The target is an antibiotic biosynthesis monooxygenase from Pseudomonadota.

Target sequence: MTTMVTLEFPMKDGMQSGFLELLGGALADTRAFDGCIKVETFSETDGSSVLLVEHWKSRKHQEAYFQWRIETGLVALIEPYMAGAPITKYYEIRAE

Starting nanobody, numbered sequentially along the chain: EVQLVESGGGLVQAGGSLRLSCVASGITLDDRILAWYRQPPGNERDWVATIGKVKSVYADSVKGRFTVSRDNAKNTLYLQMNSLEPEDTATYYCWDWFESIWGQGTLVTVSS

Folding the sequences together gives this model.
């Protein structure tokens, strides 16, 4: 079932713009990955976080994508920007 | 309910070794992306190591000295820390990427 995923990146002071530039280079591969339907990027207005809202064909597709990113070194690339661990949440899409 | 509980911290002299454990309950660790972070006194939490399904990756500051592993039969994540330095002094936390939860932490103090 289609799954919505939020991924929140807490930003070190002054790092939001550089991180957004990093994301701009990386998200093409995300959008091309098997099962990715949509990715939207949101920046918190005080510079303290970046939020990705993602739609995937299933949670399993997004989990496979995460494994690929871990194995290809994304964590090491993003850690200089981060004030803490990224926060991932998985949502069902509801009819209400 | 998902819980992560760290243990194995303590006082050790520089050059020594410790093995930290993180026992999970409410989830099975088999396929999960798990990480170790550490928080030096008065500082932010720093990434130490991440273990994925196939491969583990490490921060440059610990590469070659620390090894992350898991024992699925015991539902436990480990961090083997060798050649410890005073700069490794911190509270160590395990982190589950999929649940986005922390353990309570275990303190490691490395004396010179």
């Amino acid at each position: 079932m289609t799954t919505m995923v939020t991924l929140e990146f807490p930003m070190k002071d002054g790092m939001q713009s550089g991180f957004l530039e990093l994301l701009g280079g990386a998200l093409a591969d995300t959008r091309a990955f098997d099962g990715c339907i949509k990715v939207e990027t949101f920046s918190e207005t005080d510079g303290s976080s970046v939020l990705l809202v993602e739609h995937w064909k299933s949670r399993k597709h997004q989990e496979a994508y995460f494994q690929w990113r871990i194995e290809t070194g994304l964590v090491a690339l993003i850690e200089p920007y981060m004030a803490g661990a990224p926060i991932t949440k998985y949502y069902e899409i509801r009819a209400e | 309910e998902v819980q992560l509980v760290e243990s194995g911290g303590g006082l050790v002299q520089a050059g020594g070794s410790l093995r930290l454990s993180c026992v999970a309950s409410g989830i099975t660790l088999d396929d999960r992306i798990l990480a170790w972070y550490r928080q030096p006194p008065g500082n932010e939490r720093d990434w130490v190591a991440t273990i994925g399904k196939v491969k583990s990756v490490y921060a440059d500051s610990v590469k070659g000295r620390f090894t992350v592993s898991r024992d699925n039969a015991k539902n436990t994540l480990y961090l083997q820390m060798n050649s410890l330095e005073p700069e490794d002094t911190a509270t160590y936390y395990c982190w589950d990427w999929f649940e986005s939860i922390w353990g309570q932490g275990t303190l490691v103090t490395v004396s010179s």

All structures and effects described here are computational predictions, not experimental measurements.

The first design makes the replacement F98→K in CDR3 of the starting nanobody, which serves as the baseline. F98 rests against E63 and F66 on a target helix. Predicted binding is reduced, and the baseline stands. The variant cannot be placed on the target with confidence. Lysine could in principle pair with E63, but a flexible, charged chain is probably a poor substitute for a ring beside F66.

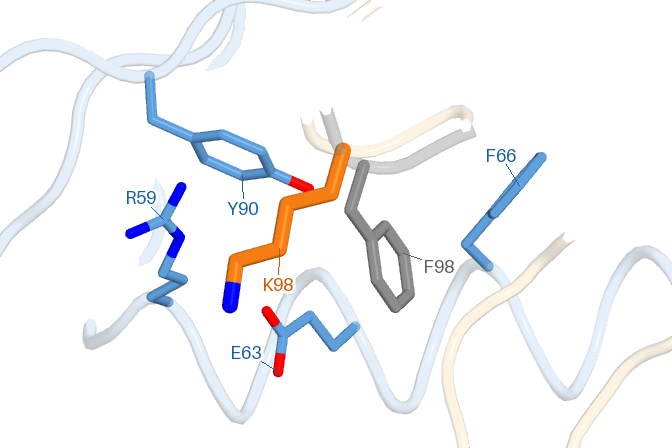
F98→K near target R59, E63, F66 and Y90, with the old side chain in gray, the new one in orange and target residues in blue. These views use one predicted model apiece and draw its polar contacts as dashes; the description keeps to bonds found in a majority of the models.

Also in CDR3, S100→R replaces a serine that touches target I87 and hydrogen-bonds to the backbone of target T88. This is expected to hurt greatly and is dropped. No reliable pose emerges, perhaps because arginine is too long to reproduce a close contact with the target strand.

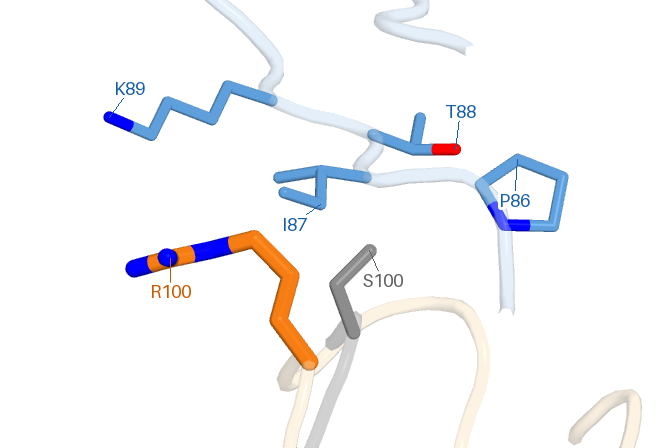
S100→R beside target P86, I87, T88 and K89.

I33→V shortens a CDR1 side chain that lies against target F66, Q67 and I70. The replacement is predicted to be harmless, but offers no gain, so I33 stays. Valine retains only the contact with I70, which suggests that the extra reach of isoleucine contributes little.

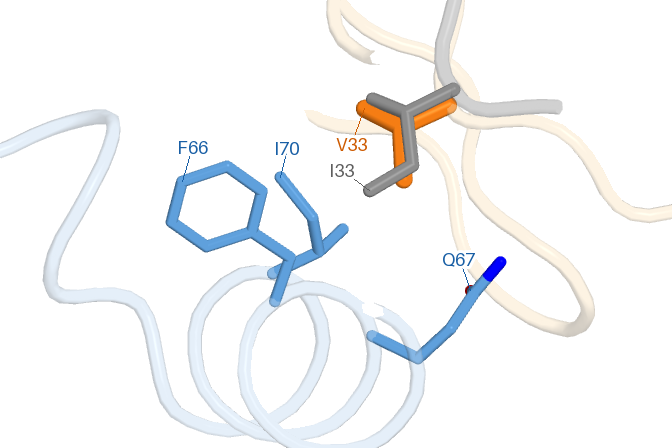
I33→V with target F66, Q67 and I70.

The next design combines I33→L, at the contact with target F66, Q67 and I70, and S100→T, at the contact with target I87 and T88. Predicted binding is sharply reduced, and neither is kept. The model finds no convincing arrangement of the complex. Leucine moves a branch point and threonine adds one, so either might fit badly, but their effects cannot be separated.

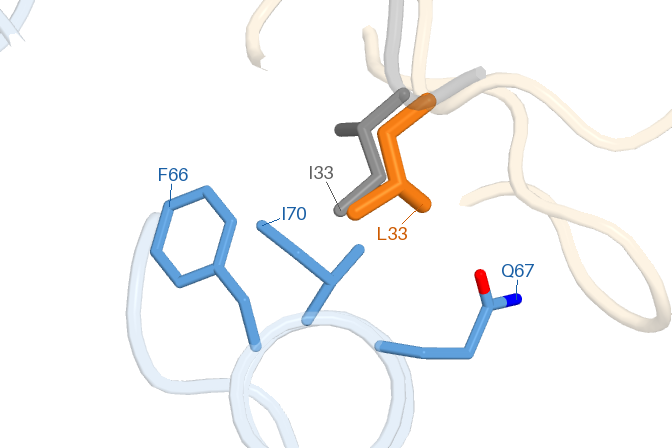
I33→L, one of the paired replacements, with target F66, Q67 and I70.

D31→A and F98→W are made together. D31, in CDR1, hydrogen-bonds through its backbone to target Q67, while F98 meets target E63 and F66. The pair is predicted to be very harmful and is discarded. The binding pose becomes uncertain. Tryptophan may be too bulky, or losing the aspartate may alter the shape of CDR1, and this design does not distinguish between the two.

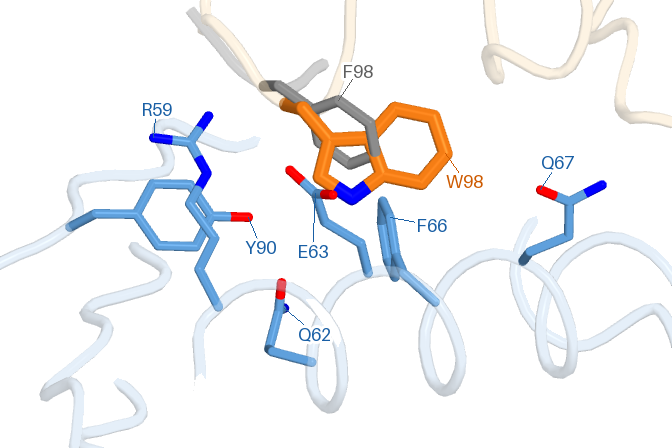
F98→W with target R59, Q62, E63, F66, Q67 and Y90.

In CDR2, G52→K adds a long side chain where glycine only grazes target Q67 and I70. Predicted binding falls steeply, so the baseline is retained. No trustworthy pose is obtained. A plausible explanation is that the loop runs too close to the target helix to accommodate a large, charged residue.

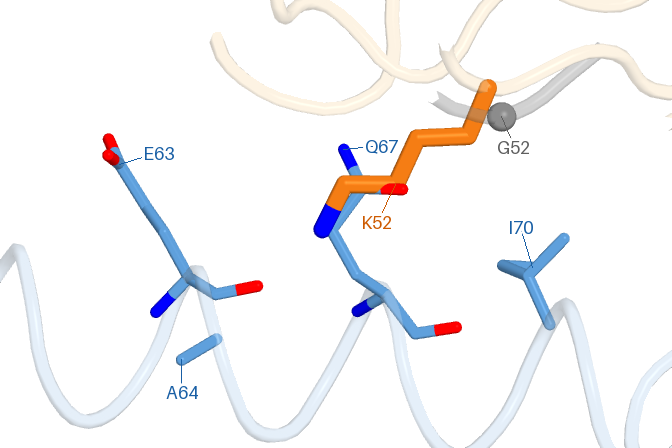
G52→K, laid onto the earlier design's pose, with target E63, A64, Q67 and I70.

S100→D puts a carboxylate in place of the hydroxyl that bonds to the backbone of target T88, next to I87. It is expected to hurt badly and is not adopted. The placement of the nanobody is again unresolved. Aspartate is short but normally cannot donate a hydrogen bond from its side chain. Together with the arginine result, this suggests that the site prefers a small, uncharged residue.

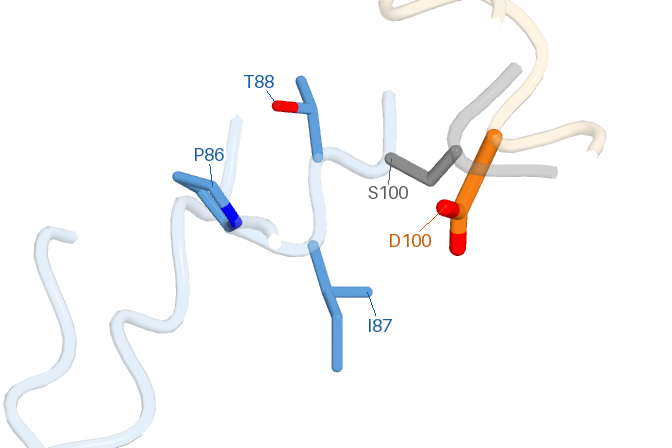
S100→D beside target P86, I87 and T88.

G52→A adds a methyl group at the CDR2 position that skims target Q67 and I70. Predicted binding is improved, and this design becomes the baseline. A52 sits against target I70 and E71. Elsewhere, the backbone of binder K53 gains a hydrogen bond to target E71, and binder W97 now reaches target I70. The methyl probably fills a gap too small for lysine, and may also steady the loop.

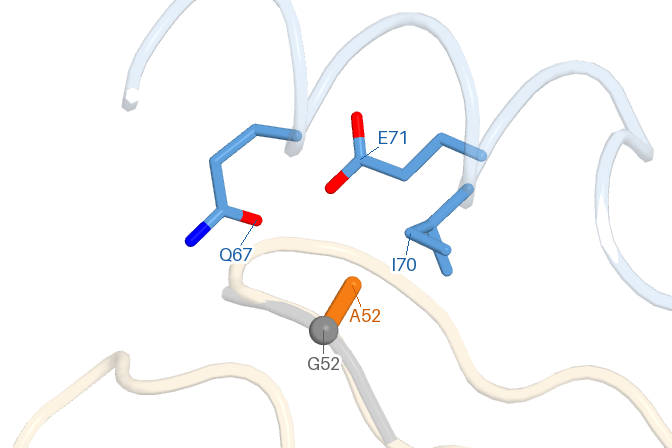
G52→A with target Q67, I70 and E71.

On this baseline, F98→R replaces a ring that contacts target E63, F66 and Y90. The replacement is predicted to be harmful and is set aside. R98 forms a salt bridge with target E63, but also lies against the positively charged target R59 and loses the contacts with F66 and Y90. The salt bridge apparently does not make up for the nearby like charge and the lost aromatic packing.

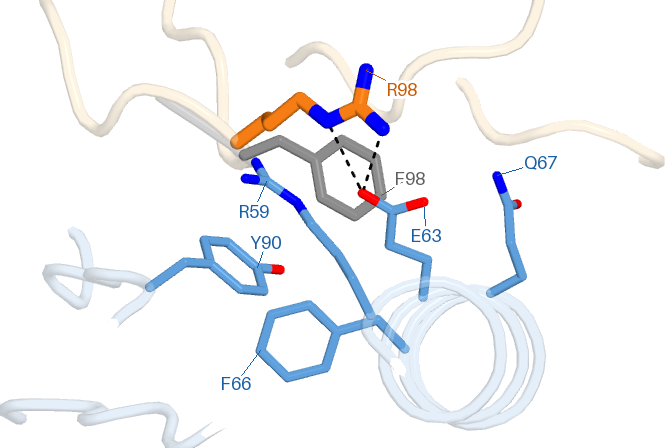
F98→R with target R59, E63, F66, Q67 and Y90.

F98→Y adds a hydroxyl to the same ring, among target E63, F66 and Y90. This is expected to help, and Y98 joins A52 in the baseline. Tyrosine keeps the contacts with E63 and Y90, though not the one with F66. An uncharged ring with a polar tip may suit this partly polar surface, but the contacts alone do not explain the gain.

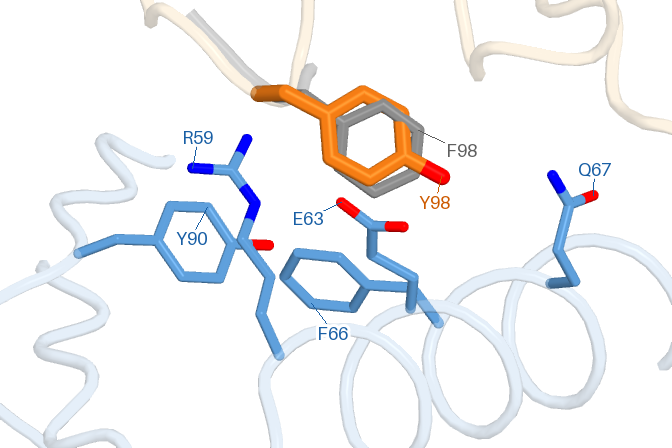
F98→Y with target R59, E63, F66, Q67 and Y90.

The following design pairs K55→R with Y98→L. K55, in CDR2, lies along target E71 and hydrogen-bonds to its backbone, while Y98 touches target E63 and Y90. Predicted binding is reduced, and the baseline is left as it is. Both new residues keep the partners of the old ones, so the contacts do not account for the decline. Leucine may cover the surface less well than a flat ring, but the arginine could also be responsible.

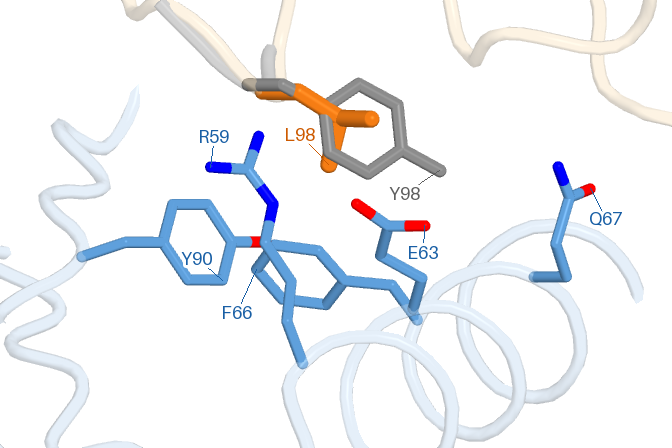
Y98→L with target R59, E63, F66, Q67 and Y90.

Y98→D exchanges the ring next to target E63 and Y90 for a short acidic side chain. The design is predicted to be strongly harmful to binding and is not pursued. D98 makes a salt bridge with target R59, but sits close to the negative E63 and gives up the packing of the ring. This mirrors the arginine result: with opposite charges side by side on the target, a charge of either sign at position 98 probably meets repulsion along with attraction.

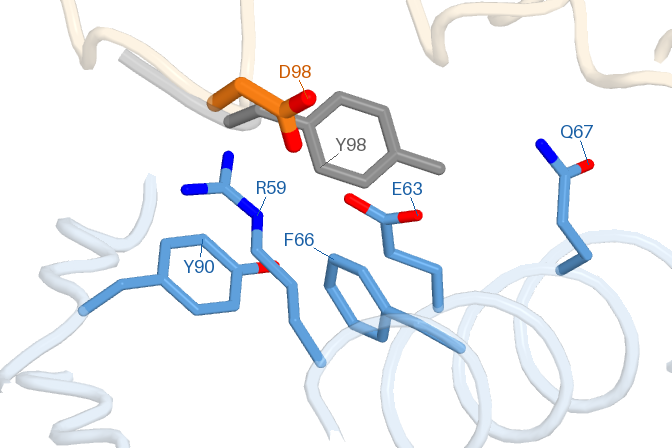
Y98→D with target R59, E63, F66, Q67 and Y90.

R32→S in CDR1 is combined with W97→F in CDR3. R32 lies near the like-charged target R59, and W97 occupies a hydrophobic patch formed by target F66, I70, V75 and P86. Predicted binding is greatly improved, and both replacements enter the baseline. S32 makes only slight contact with target Q67. F97 keeps the hydrophobic partners of tryptophan and adds a hydrogen bond from its backbone to target T88, while binder A52 loses contact with target I70. Relief of charge repulsion and a closer fit of the smaller ring are both plausible, and neither replacement is tested alone.

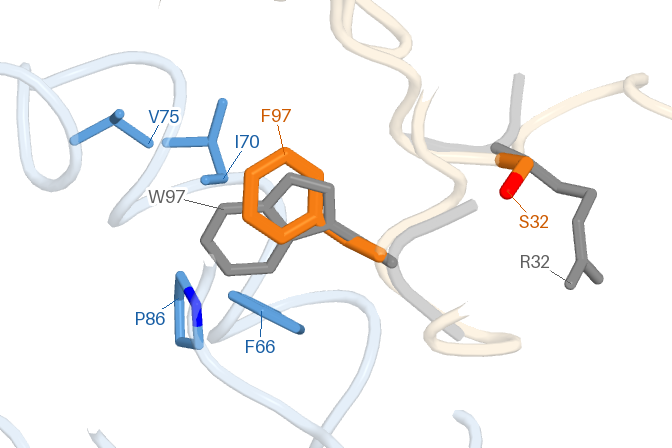
W97→F and R32→S, with target F66, I70, V75 and P86.

F97→G removes the ring from target F66, I70, V75 and P86, at a residue whose backbone also bonds to target T88. This is expected to hurt severely, and F97 is retained. Glycine keeps only a faint contact with T88. Binder W47 also loses its backbone hydrogen bond to target E79, and binder W95 no longer meets target I87. These wider losses suggest that the ring both fills the patch and helps seat the rest of the interface.

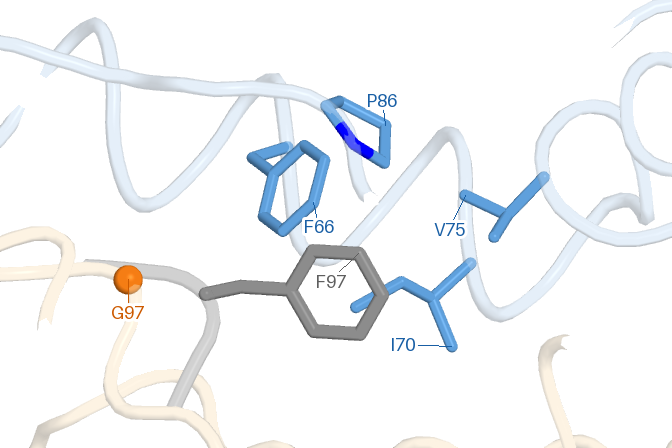
F97→G with target F66, I70, V75 and P86.

D30→E lengthens an acidic CDR1 residue that has no consistent contact with the target. Predicted binding is essentially unchanged, and the baseline keeps D30. Glutamate finds no stable partner either, as might be expected for a conservative replacement away from the contact surface.

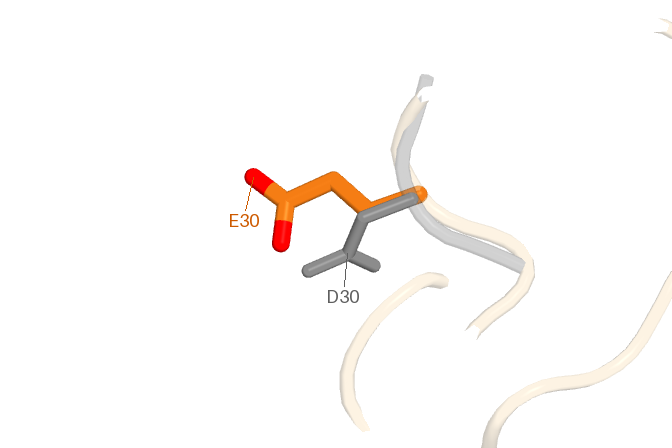
D30→E, with no target residue close enough to be drawn.

Y98→F and S100→D are next applied together. In the current baseline, Y98 contacts target E63, F66 and Y90 and hydrogen-bonds to target Q67, while S100 touches target I87 and bonds to the T88 backbone. Predicted binding is much reduced, and both are rejected. The complex has no dependable pose. S100→D had a similar effect alone on the starting design and is probably the main cause, although losing the tyrosine hydroxyl may add to it.

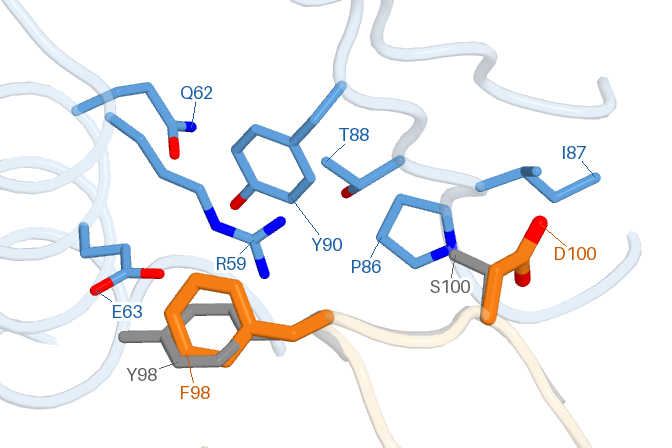
Y98→F and S100→D, laid onto the earlier design's pose, with target R59, Q62, E63, P86, I87, T88 and Y90.

F97→Y adds a hydroxyl to the ring that meets target F66, I70, V75 and P86, at the residue whose backbone bonds to target T88. The replacement is predicted to be harmless but no better, so F97 remains. Y97 keeps F66 and P86 but loses I70, V75 and the bond to T88. Binder A52 regains its contact with target I70, which may partly compensate. The patch appears to accept more than one kind of aromatic ring.

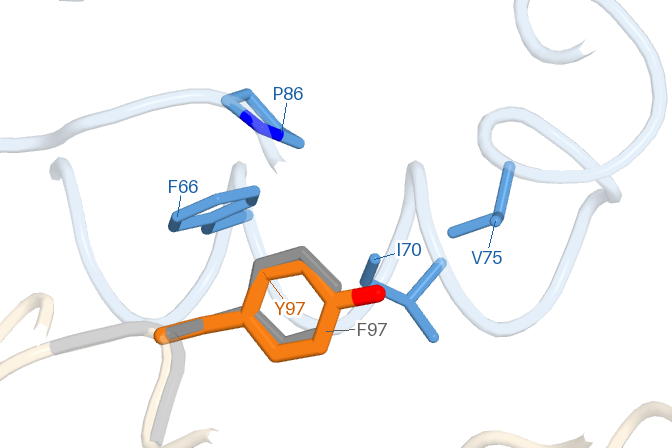
F97→Y with target F66, I70, V75 and P86.

The best design overall carries R32→S, G52→A, W97→F and F98→Y. Its predicted binding is greatly improved over that of the starting nanobody, and its interface is modelled with confidence.

Final sequence: EVQLVESGGGLVQAGGSLRLSCVASGITLDDSILAWYRQPPGNERDWVATIAKVKSVYADSVKGRFTVSRDNAKNTLYLQMNSLEPEDTATYYCWDFYESIWGQGTLVTVSS

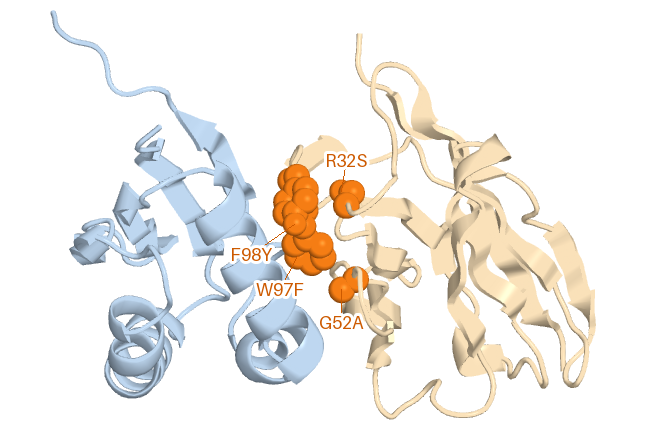
The final complex, with the target in pale blue, the nanobody in pale orange and the side chains that differ from the start as orange spheres.

Against this target, the predictions favor an aromatic residue at binder position 97 to cover target F66, I70, V75 and P86, with phenylalanine and tyrosine about equally suitable. At position 98 they favor tyrosine, which lies among target E63, F66 and Y90 and can hydrogen-bond to Q67. Two close approaches call for small residues: alanine at 52 against the target helix near E71, and serine at 100 against the target strand at I87 and T88. Position 33 accepts isoleucine or valine beside target I70. Serine at 32 removes a positive charge near target R59, though its benefit is seen only together with F97.

In the final model, these positions are supported by binder D31 and K53, whose backbones bond to target Q67, and by V54 and K55 at target E71. Binder W47 covers target V75 and A76, while Y37, W95 and W102 meet target A85. Most of these supporting residues are never varied, so their preferences remain open.

The predictions argue against stripping the ring from position 97, placing a long, charged side chain at 52, or introducing a charge of either sign at 98 or 100, even where position 98 gains a salt bridge.